Side-chain replacements in a minibinder against hypoxanthine-guanine phosphoribosyltransferase

The starting design is a helical minibinder of 63 residues, modelled against hypoxanthine-guanine phosphoribosyltransferase, a purine salvage enzyme, from Gammaproteobacteria.

Target: MSVTDLSTIKQVLAEADLLYSTDDVNCAIDEMAKKINQQLANEYPLCLTVMLGGMVLGGQLLPRLTFLLEADYIHATRYRGATQGGDELHWLKTPEHSLQDRTVLLIDDVLDEGVTLSALIAYCQQAGAKQVLTAVLVDKQRSRTGLQQADFVGLQSPDRYIFGYGMDYKEQLRNASGIYAVKGL

Starting design: GVEALMDLVRELADEISDRPAARYIVFQAIRRAVERRGYPYMGDLTDDELEIVGRDVRAELAQ

The predicted pose of the binder on its target:
């Protein structure tokens, strides 16, 4: 990593538009947790954090849940280029727990195109899950080809290139304490 | 469009800056107004639609 790369990242952050402060995000996560507590209290769900983007939401949401659950993570990327199928997942990590007859809660940072979440839902269903629900920190307000709605949504965003709270700019700024939009994008 | 939306959000959040989580509150009110009006995506609203949504949000927040 060069010094020029770091200065570019610093400039992206300095010029970014703030969409949500830390207080805004905390309030949204509190309200998400309230709804999840109400709906899943008796389900003993398997909560799967979708990595890497879901890392921050997962870590902040789970301690707000007041019922018994099992926590794990899932890490997959989509194949790029001229691969057959087009929507295949490249698995870096599958869950350690059996999904058979489980209520599964997928926890991710953003619902954008929705293709990855749609594929993960299908994976869980094919593995025998009784029910698959989704929680996302941010719902991008745009037309899309994949999953159309998450079950639990923290925040809404216009269709901008956003980062912070797990969402990255070129593998950077996942730790920004707020949600920002890249200038001009 | 998105630029005009963000200007509206900034303006409305400033009007309630004494409340914590002002932007969250404003965005939620915008979402509700957009849904009630049957408008498409909040980032795709015309200037006229944003003016209407802005009035709806101010009325809601005054309650």
């Amino acid at each position: 990593m060069s010094v020029t790369d770091l200065s570019t990242i610093k400039q992206v952050l300095a010029e970014a538009d703030l969409l949500y402060s830390t207080d805004d995000v905390n309030c949204a996560i509190d309200e998400m947790a309230k709804k999840i507590n109400q709906q899943l209290a008796n389900e003993y769900p398997l909560c799967l954090t979708v990595m890497l983007g879901g890392m921050v939401l997962g870590g902040q949401l789970l301690p707000r849940l007041t019922f018994l659950l099992e926590a794990d993570y899932i890490h997959a990327t989509r194949y790029r280029g001229a691969t057959q199928g087009g929507d295949e997942l490249h698995w870096l990590k599958t869950p350690e727990h059996s999904l058979q007859d489980r209520t599964v809660l997928l926890i991710d940072d953003v619902l954008d195109e929705g293709v990855t979440l749609s594929a993960l839902i299908a994976y869980c269903q094919q593995a025998g899950a009784k029910q698959v629900l989704t929680a996302v920190l941010v719902d991008k307000q745009r037309s899309r080809t994949g999953l159309q709605q998450a079950d639990f949504v923290g925040l809404q965003s216009p269709d901008r290139y956003i980062f912070g709270y797990g969402m990255d700019y070129k593998e950077q700024l996942r730790n920004a304490s707020g949600i920002y939009a890249v200038k001009g994008l | 469009g998105v630029e005009a939306l963000m200007d509206l959000v900034r303006e409305l959040a400033d009007e309630i800056s004494d409340r914590p989580a002002a932007r969250y509150i404003v965005f939620q009110a915008i979402r509700r107004a957009v849904e009630r009006r049957g408008y498409p995506y909040m980032g795709d609203l015309t200037d006229d639609e944003l003016e209407i949504v802005g009035r709806d949000v101010r009325a809601e927040l005054a309650q």

The binder's first two helices and nearby loops cover target residues 18–28 and 155–160, while its loop at 41–42 rests on target residues 141–143. All structures and outcomes are computed rather than measured, with each replacement's effect inferred from a predicted interface. Each mutant is compared with the baseline, the best design so far.

1. The first mutant is M6N/F27L/Q28N. Binder M6 touches target L19, F27 rests on target Y20 and P158, and Q28 grazes target Q156. If these replacements are introduced, binding is predicted to weaken greatly. No reliable pose emerges, perhaps because hydrophobic surface is lost.

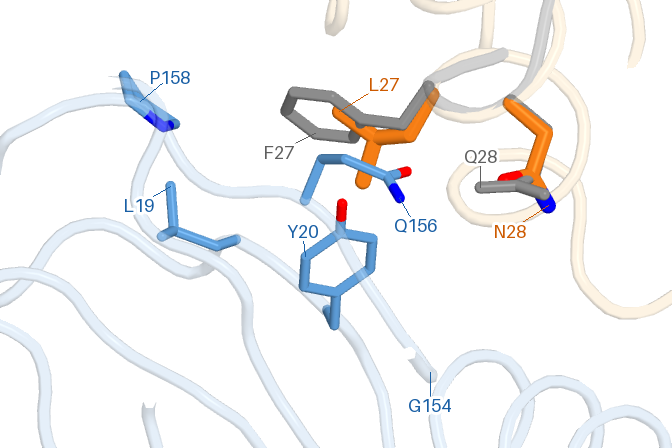
F27L and Q28N are overlaid on the baseline pose near target L19, Y20, G154, Q156 and P158, with old side chains gray, new ones orange and target residues blue. These views use one predicted model apiece and draw its polar contacts as dashes; the text goes by what most predictions agree on, which may be fewer bonds.

2. In A21K/R23Q/Y41D, the original A21 touches target C27, R23 hydrogen-bonds to target L18 and D24, and Y41 covers target Q141, R142 and S143. Predicted binding after these replacements is much weaker. The binder's placement becomes uncertain, and any of the three could be responsible.

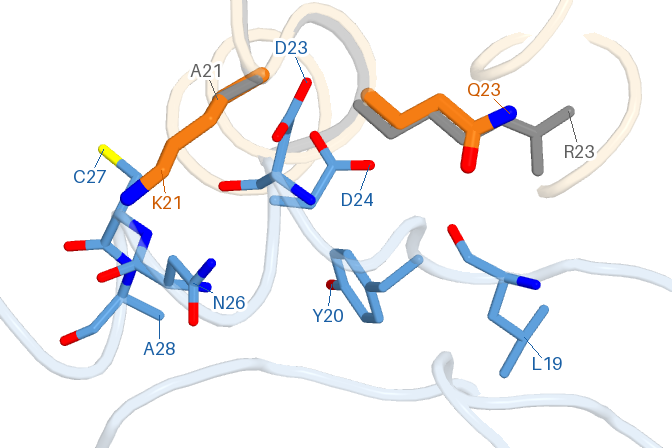
R23Q and A21K are overlaid on the baseline pose near target L19, Y20, D24 and C27.

3. M6Q/A21L/Y41K alters residues that meet target L19, C27 and loop 141–143, respectively. Modelled binding strength seems far lower than for the baseline. With no dependable complex to inspect, the cause remains open.

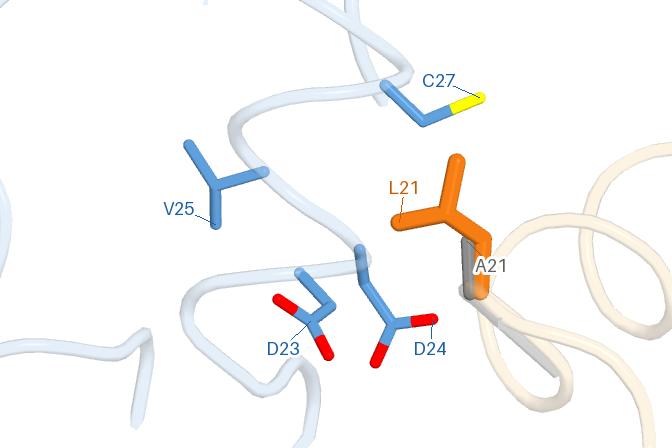
A21L is overlaid on the baseline pose near target D23, D24, V25 and C27.

4. A21S changes only the loop alanine preceding binder helix 2, which lies against target C27. Scored against the baseline, its predicted binding is judged far worse. One added hydroxyl leaves the binder without a settled pose, suggesting a snug, nonpolar contact with the target helix.

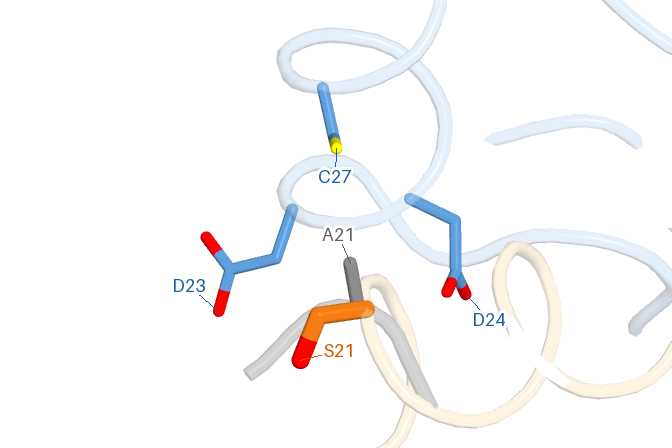
A21S is overlaid on the baseline pose near target D23, D24 and C27.

5. A21H/R31Y/Y41S replaces the binder's contacts with target C27, Q156 and loop 141–143. If it is introduced, binding is expected to weaken sharply. The pose is unresolved. Given the result for A21S, histidine alone might account for this, so little can be concluded about its companions.

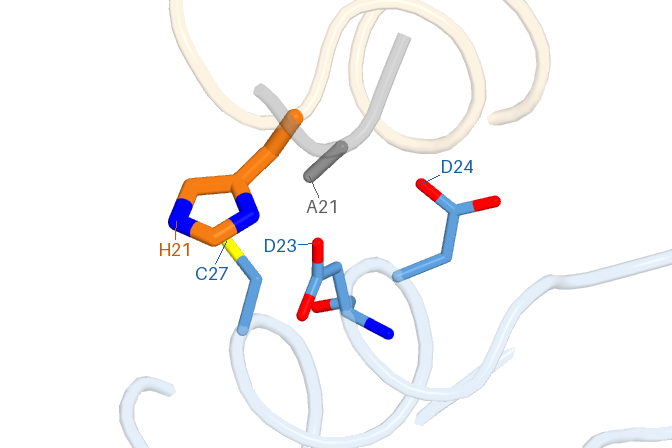
A21H is shown with target D23, D24 and C27.

6. R23H/F27M/T46S changes two residues in binder helix 2: R23, bonded to the backbone of target L18, and F27, lying on target Y20 and P158. Binder T46 has no lasting contact. Computed binding afterward is much weaker, with no trustworthy pose. Histidine may lack arginine's reach, and methionine may poorly replace a flat ring.

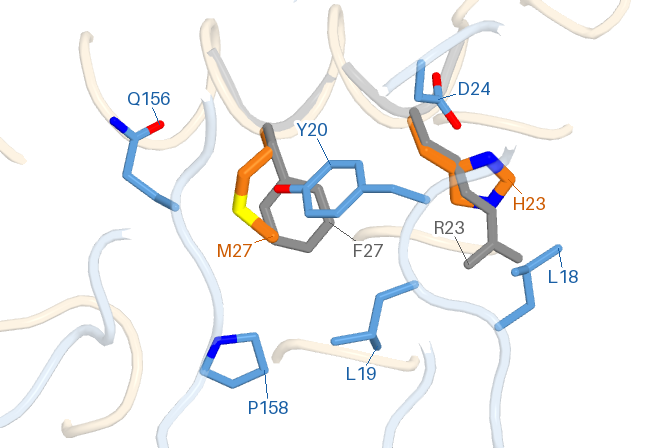
F27M and R23H are shown with target L18, Y20, D24 and P158.

7. L5F replaces a leucine in binder helix 1 that touches target P158. Predicted binding strength seems higher than for the baseline. Phenylalanine keeps the same partner, and aromatic faces often stack well on proline, which may explain the gain. L5F is carried forward.

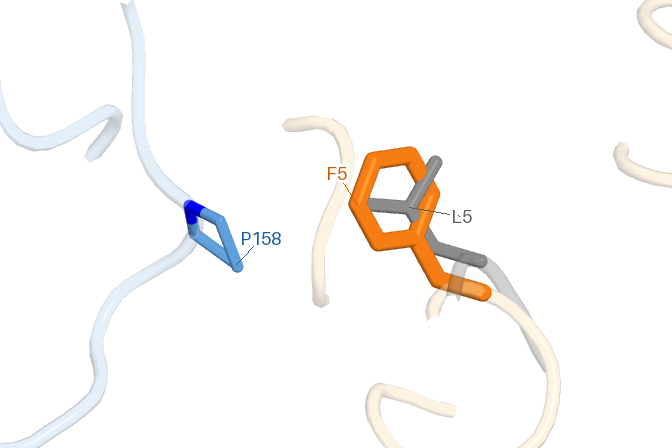
L5F is shown with target P158.

8. F5T exchanges that ring on target P158 for threonine. Compared with the baseline, its modelled binding is judged far worse. Binder T5 makes no consistent contact, and binder R23 loses its packing against target Y20. Threonine is probably too short and polar to cover the proline.

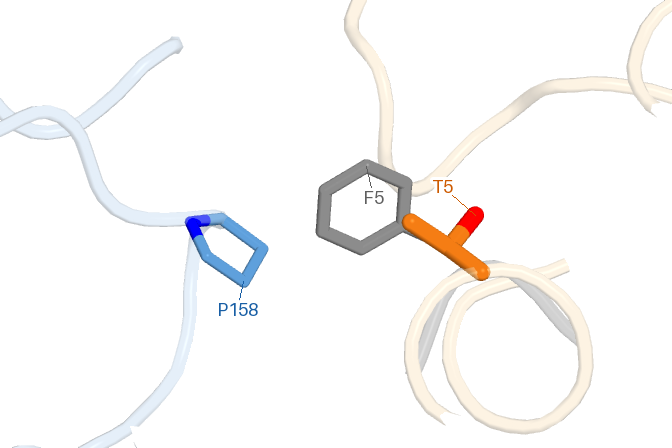
F5T is shown with target P158.

9. A21E alters the alanine that, in this baseline, touches target D24 and C27. If glutamate is introduced, binding is predicted to weaken greatly. The binder cannot be placed reliably. Crowding may contribute, as with serine, here compounded by repulsion from target D23 and D24.

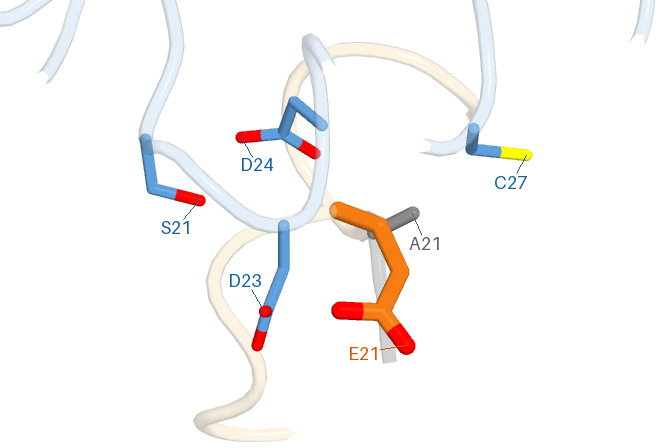
A21E is overlaid on the baseline pose near target S21, D23, D24 and C27.

10. In Q28N/R31M/Y41Q, the original Q28 brushes target Q156, R31 leans on it, and Y41 spans target loop 141–143. Predicted binding after the replacements is weaker. Binder N28 has no stable partner, M31 retains target Q156, and Q41 touches only target R142, hydrogen-bonding to its backbone. Binder M42 gains target S157, but F5 leaves target P158 and R23 leaves target Y20. The new contacts apparently do not repay the lost packing.

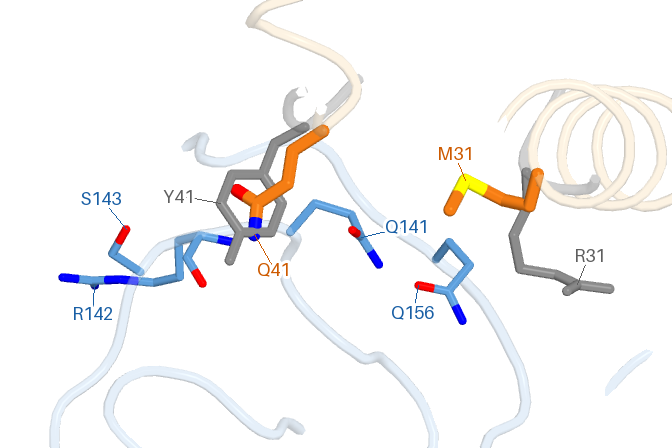
Y41Q and R31M are shown with target Q141, R142, S143 and Q156.

11. E3G/F5W/A21G changes E3, which has no regular partner, F5 on target P158, and A21 on target D24 and C27. Computed binding strength seems far below the baseline's, and no clear pose results. Tryptophan may be too bulky, or the glycines may loosen the backbone and remove packing.

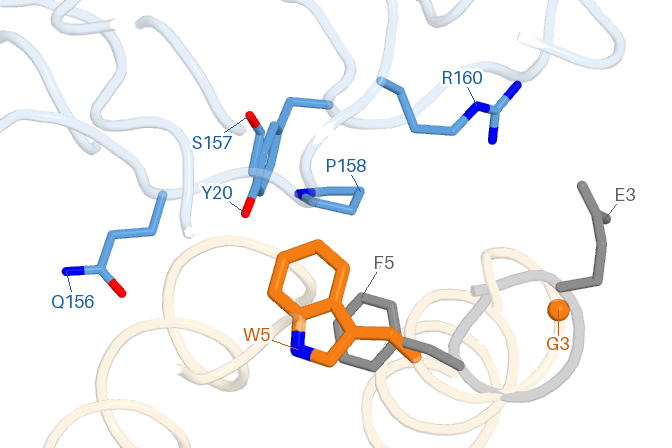
F5W and E3G are shown with target Y20, Q156, P158 and R160.

12. R31Y/Y39F/E49Q replaces R31, against target Q156, and two residues without persistent target contacts. Scored against the baseline, its predicted binding is judged far better. Binder Y31 touches both target Q141 and Q156, and M42 gains target S157, although R23 loses target Y20. Binder F39 and Q49 remain out of steady contact. A ring bridging two glutamines is a plausible cause, but no mutant isolates it. All three replacements join the baseline.

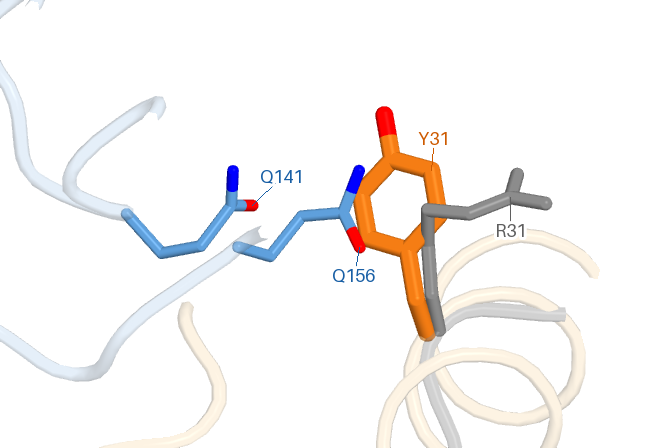
R31Y is shown with target Q141 and Q156.

13. F5Y/A22R/F27L alters F5 on target P158, A22 with its backbone hydrogen bond to target D24, and F27 on target Y20 and P158. If these replacements are made, binding is expected to weaken severely. The complex is poorly defined, possibly because both rings around the proline change.

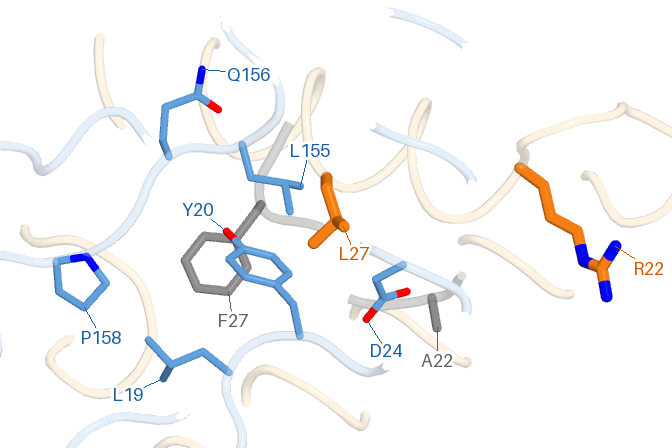
F27L and A22R are shown with target Y20, D24, Q156 and P158.

14. In Y24F/Y41S/D44S, binder Y24 starts against target D24, C27, A28, E31 and L155, Y41 covers target loop 141–143, and D44 has no lasting contact. Modelled binding afterward is weaker. Binder F24 keeps all those partners, whereas S41 reaches only target Q141. Binder V2 and F27 leave target P158 as packing grows along target residues 17–19. Reduced loop coverage is a likely contributor, though not tested separately.

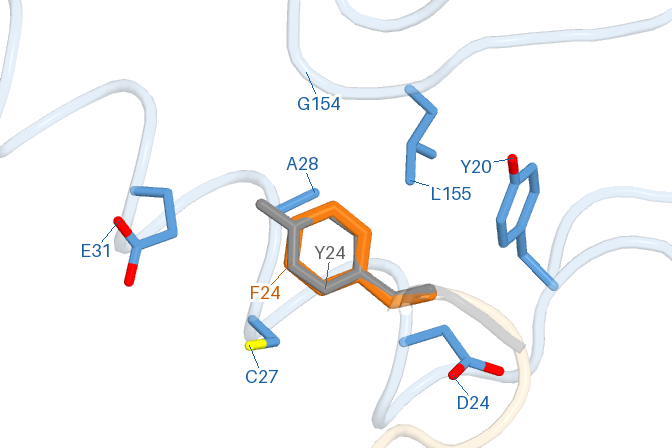
Y24F is shown with target D24, C27, A28, E31 and L155.

15. R10A/M42Q/G43E replaces R10, salt-bridged to target D17, M42, nestled against target Q141, S157 and P158, and G43, which skims that proline. Predicted binding strength seems far lower than for the baseline. No convincing pose remains, perhaps because the salt bridge is removed while polar groups enter a packed site.

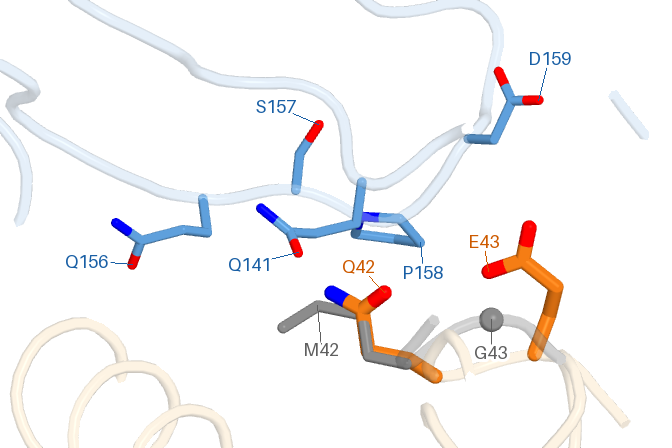
M42Q and G43E are shown with target Q141, S157, P158 and D159.

16. F5Y adds a hydroxyl to the binder ring resting on target P158. Set against the baseline, its computed binding is judged far worse. The pose becomes uncertain, so contacts offer no explanation, but the hydroxyl may lack room or a hydrogen-bond partner. This replacement alone could account for mutant 13.

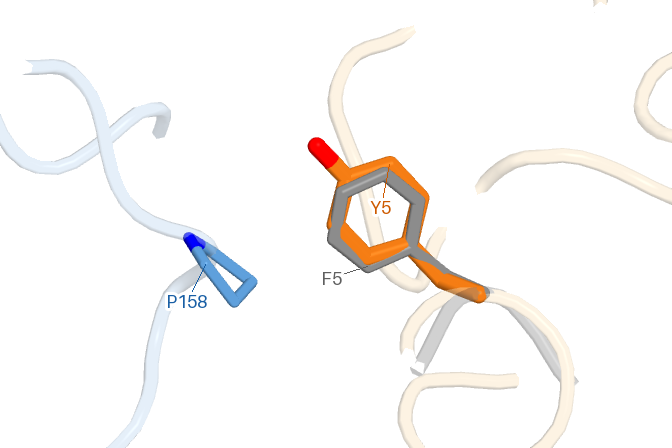
F5Y is overlaid on the baseline pose near target P158.

The best design overall is mutant 12, carrying L5F/R31Y/Y39F/E49Q. It is predicted to bind far better than the start, with a confidently modelled interface.

Final design: GVEAFMDLVRELADEISDRPAARYIVFQAIYRAVERRGFPYMGDLTDDQLEIVGRDVRAELAQ

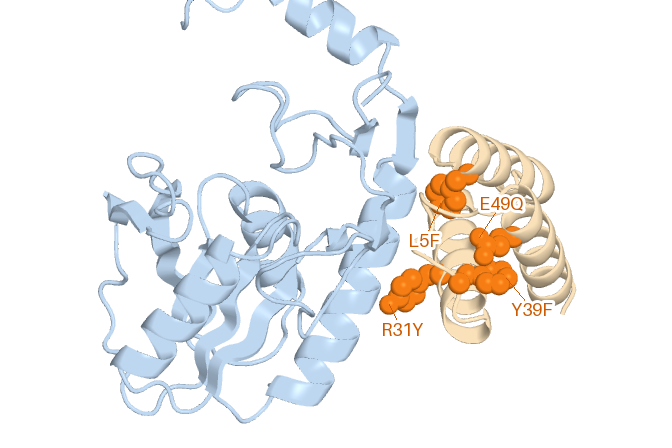
The final complex has the target in pale blue and the binder in pale orange, with side chains that differ from the start as orange spheres.

The predictions favor a binder that surrounds target P158 with nonpolar side chains, supplied here by V2, F5, F27 and M42. At binder position 5, phenylalanine outranks leucine, and threonine and tyrosine are strongly disfavored. At position 21 they favor alanine against target C27: serine and glutamate each cost heavily, and every combination altering it fares badly.

The remaining preferences rest on contacts and combined replacements, so they are less certain. They favor keeping the backbone hydrogen bonds from binder 22–24 to target D24, binder R23 reaching the backbone of target L18 and L19, and binder R10 paired with target D17. Aromatic rings appear to suit binder position 24 on the target helix, 31 between target Q141 and Q156, and 41 across target loop 141–143. The predictions argue against trading the rings at binder 27 and 41 for nonaromatic side chains, or making binder M6 and M42 polar.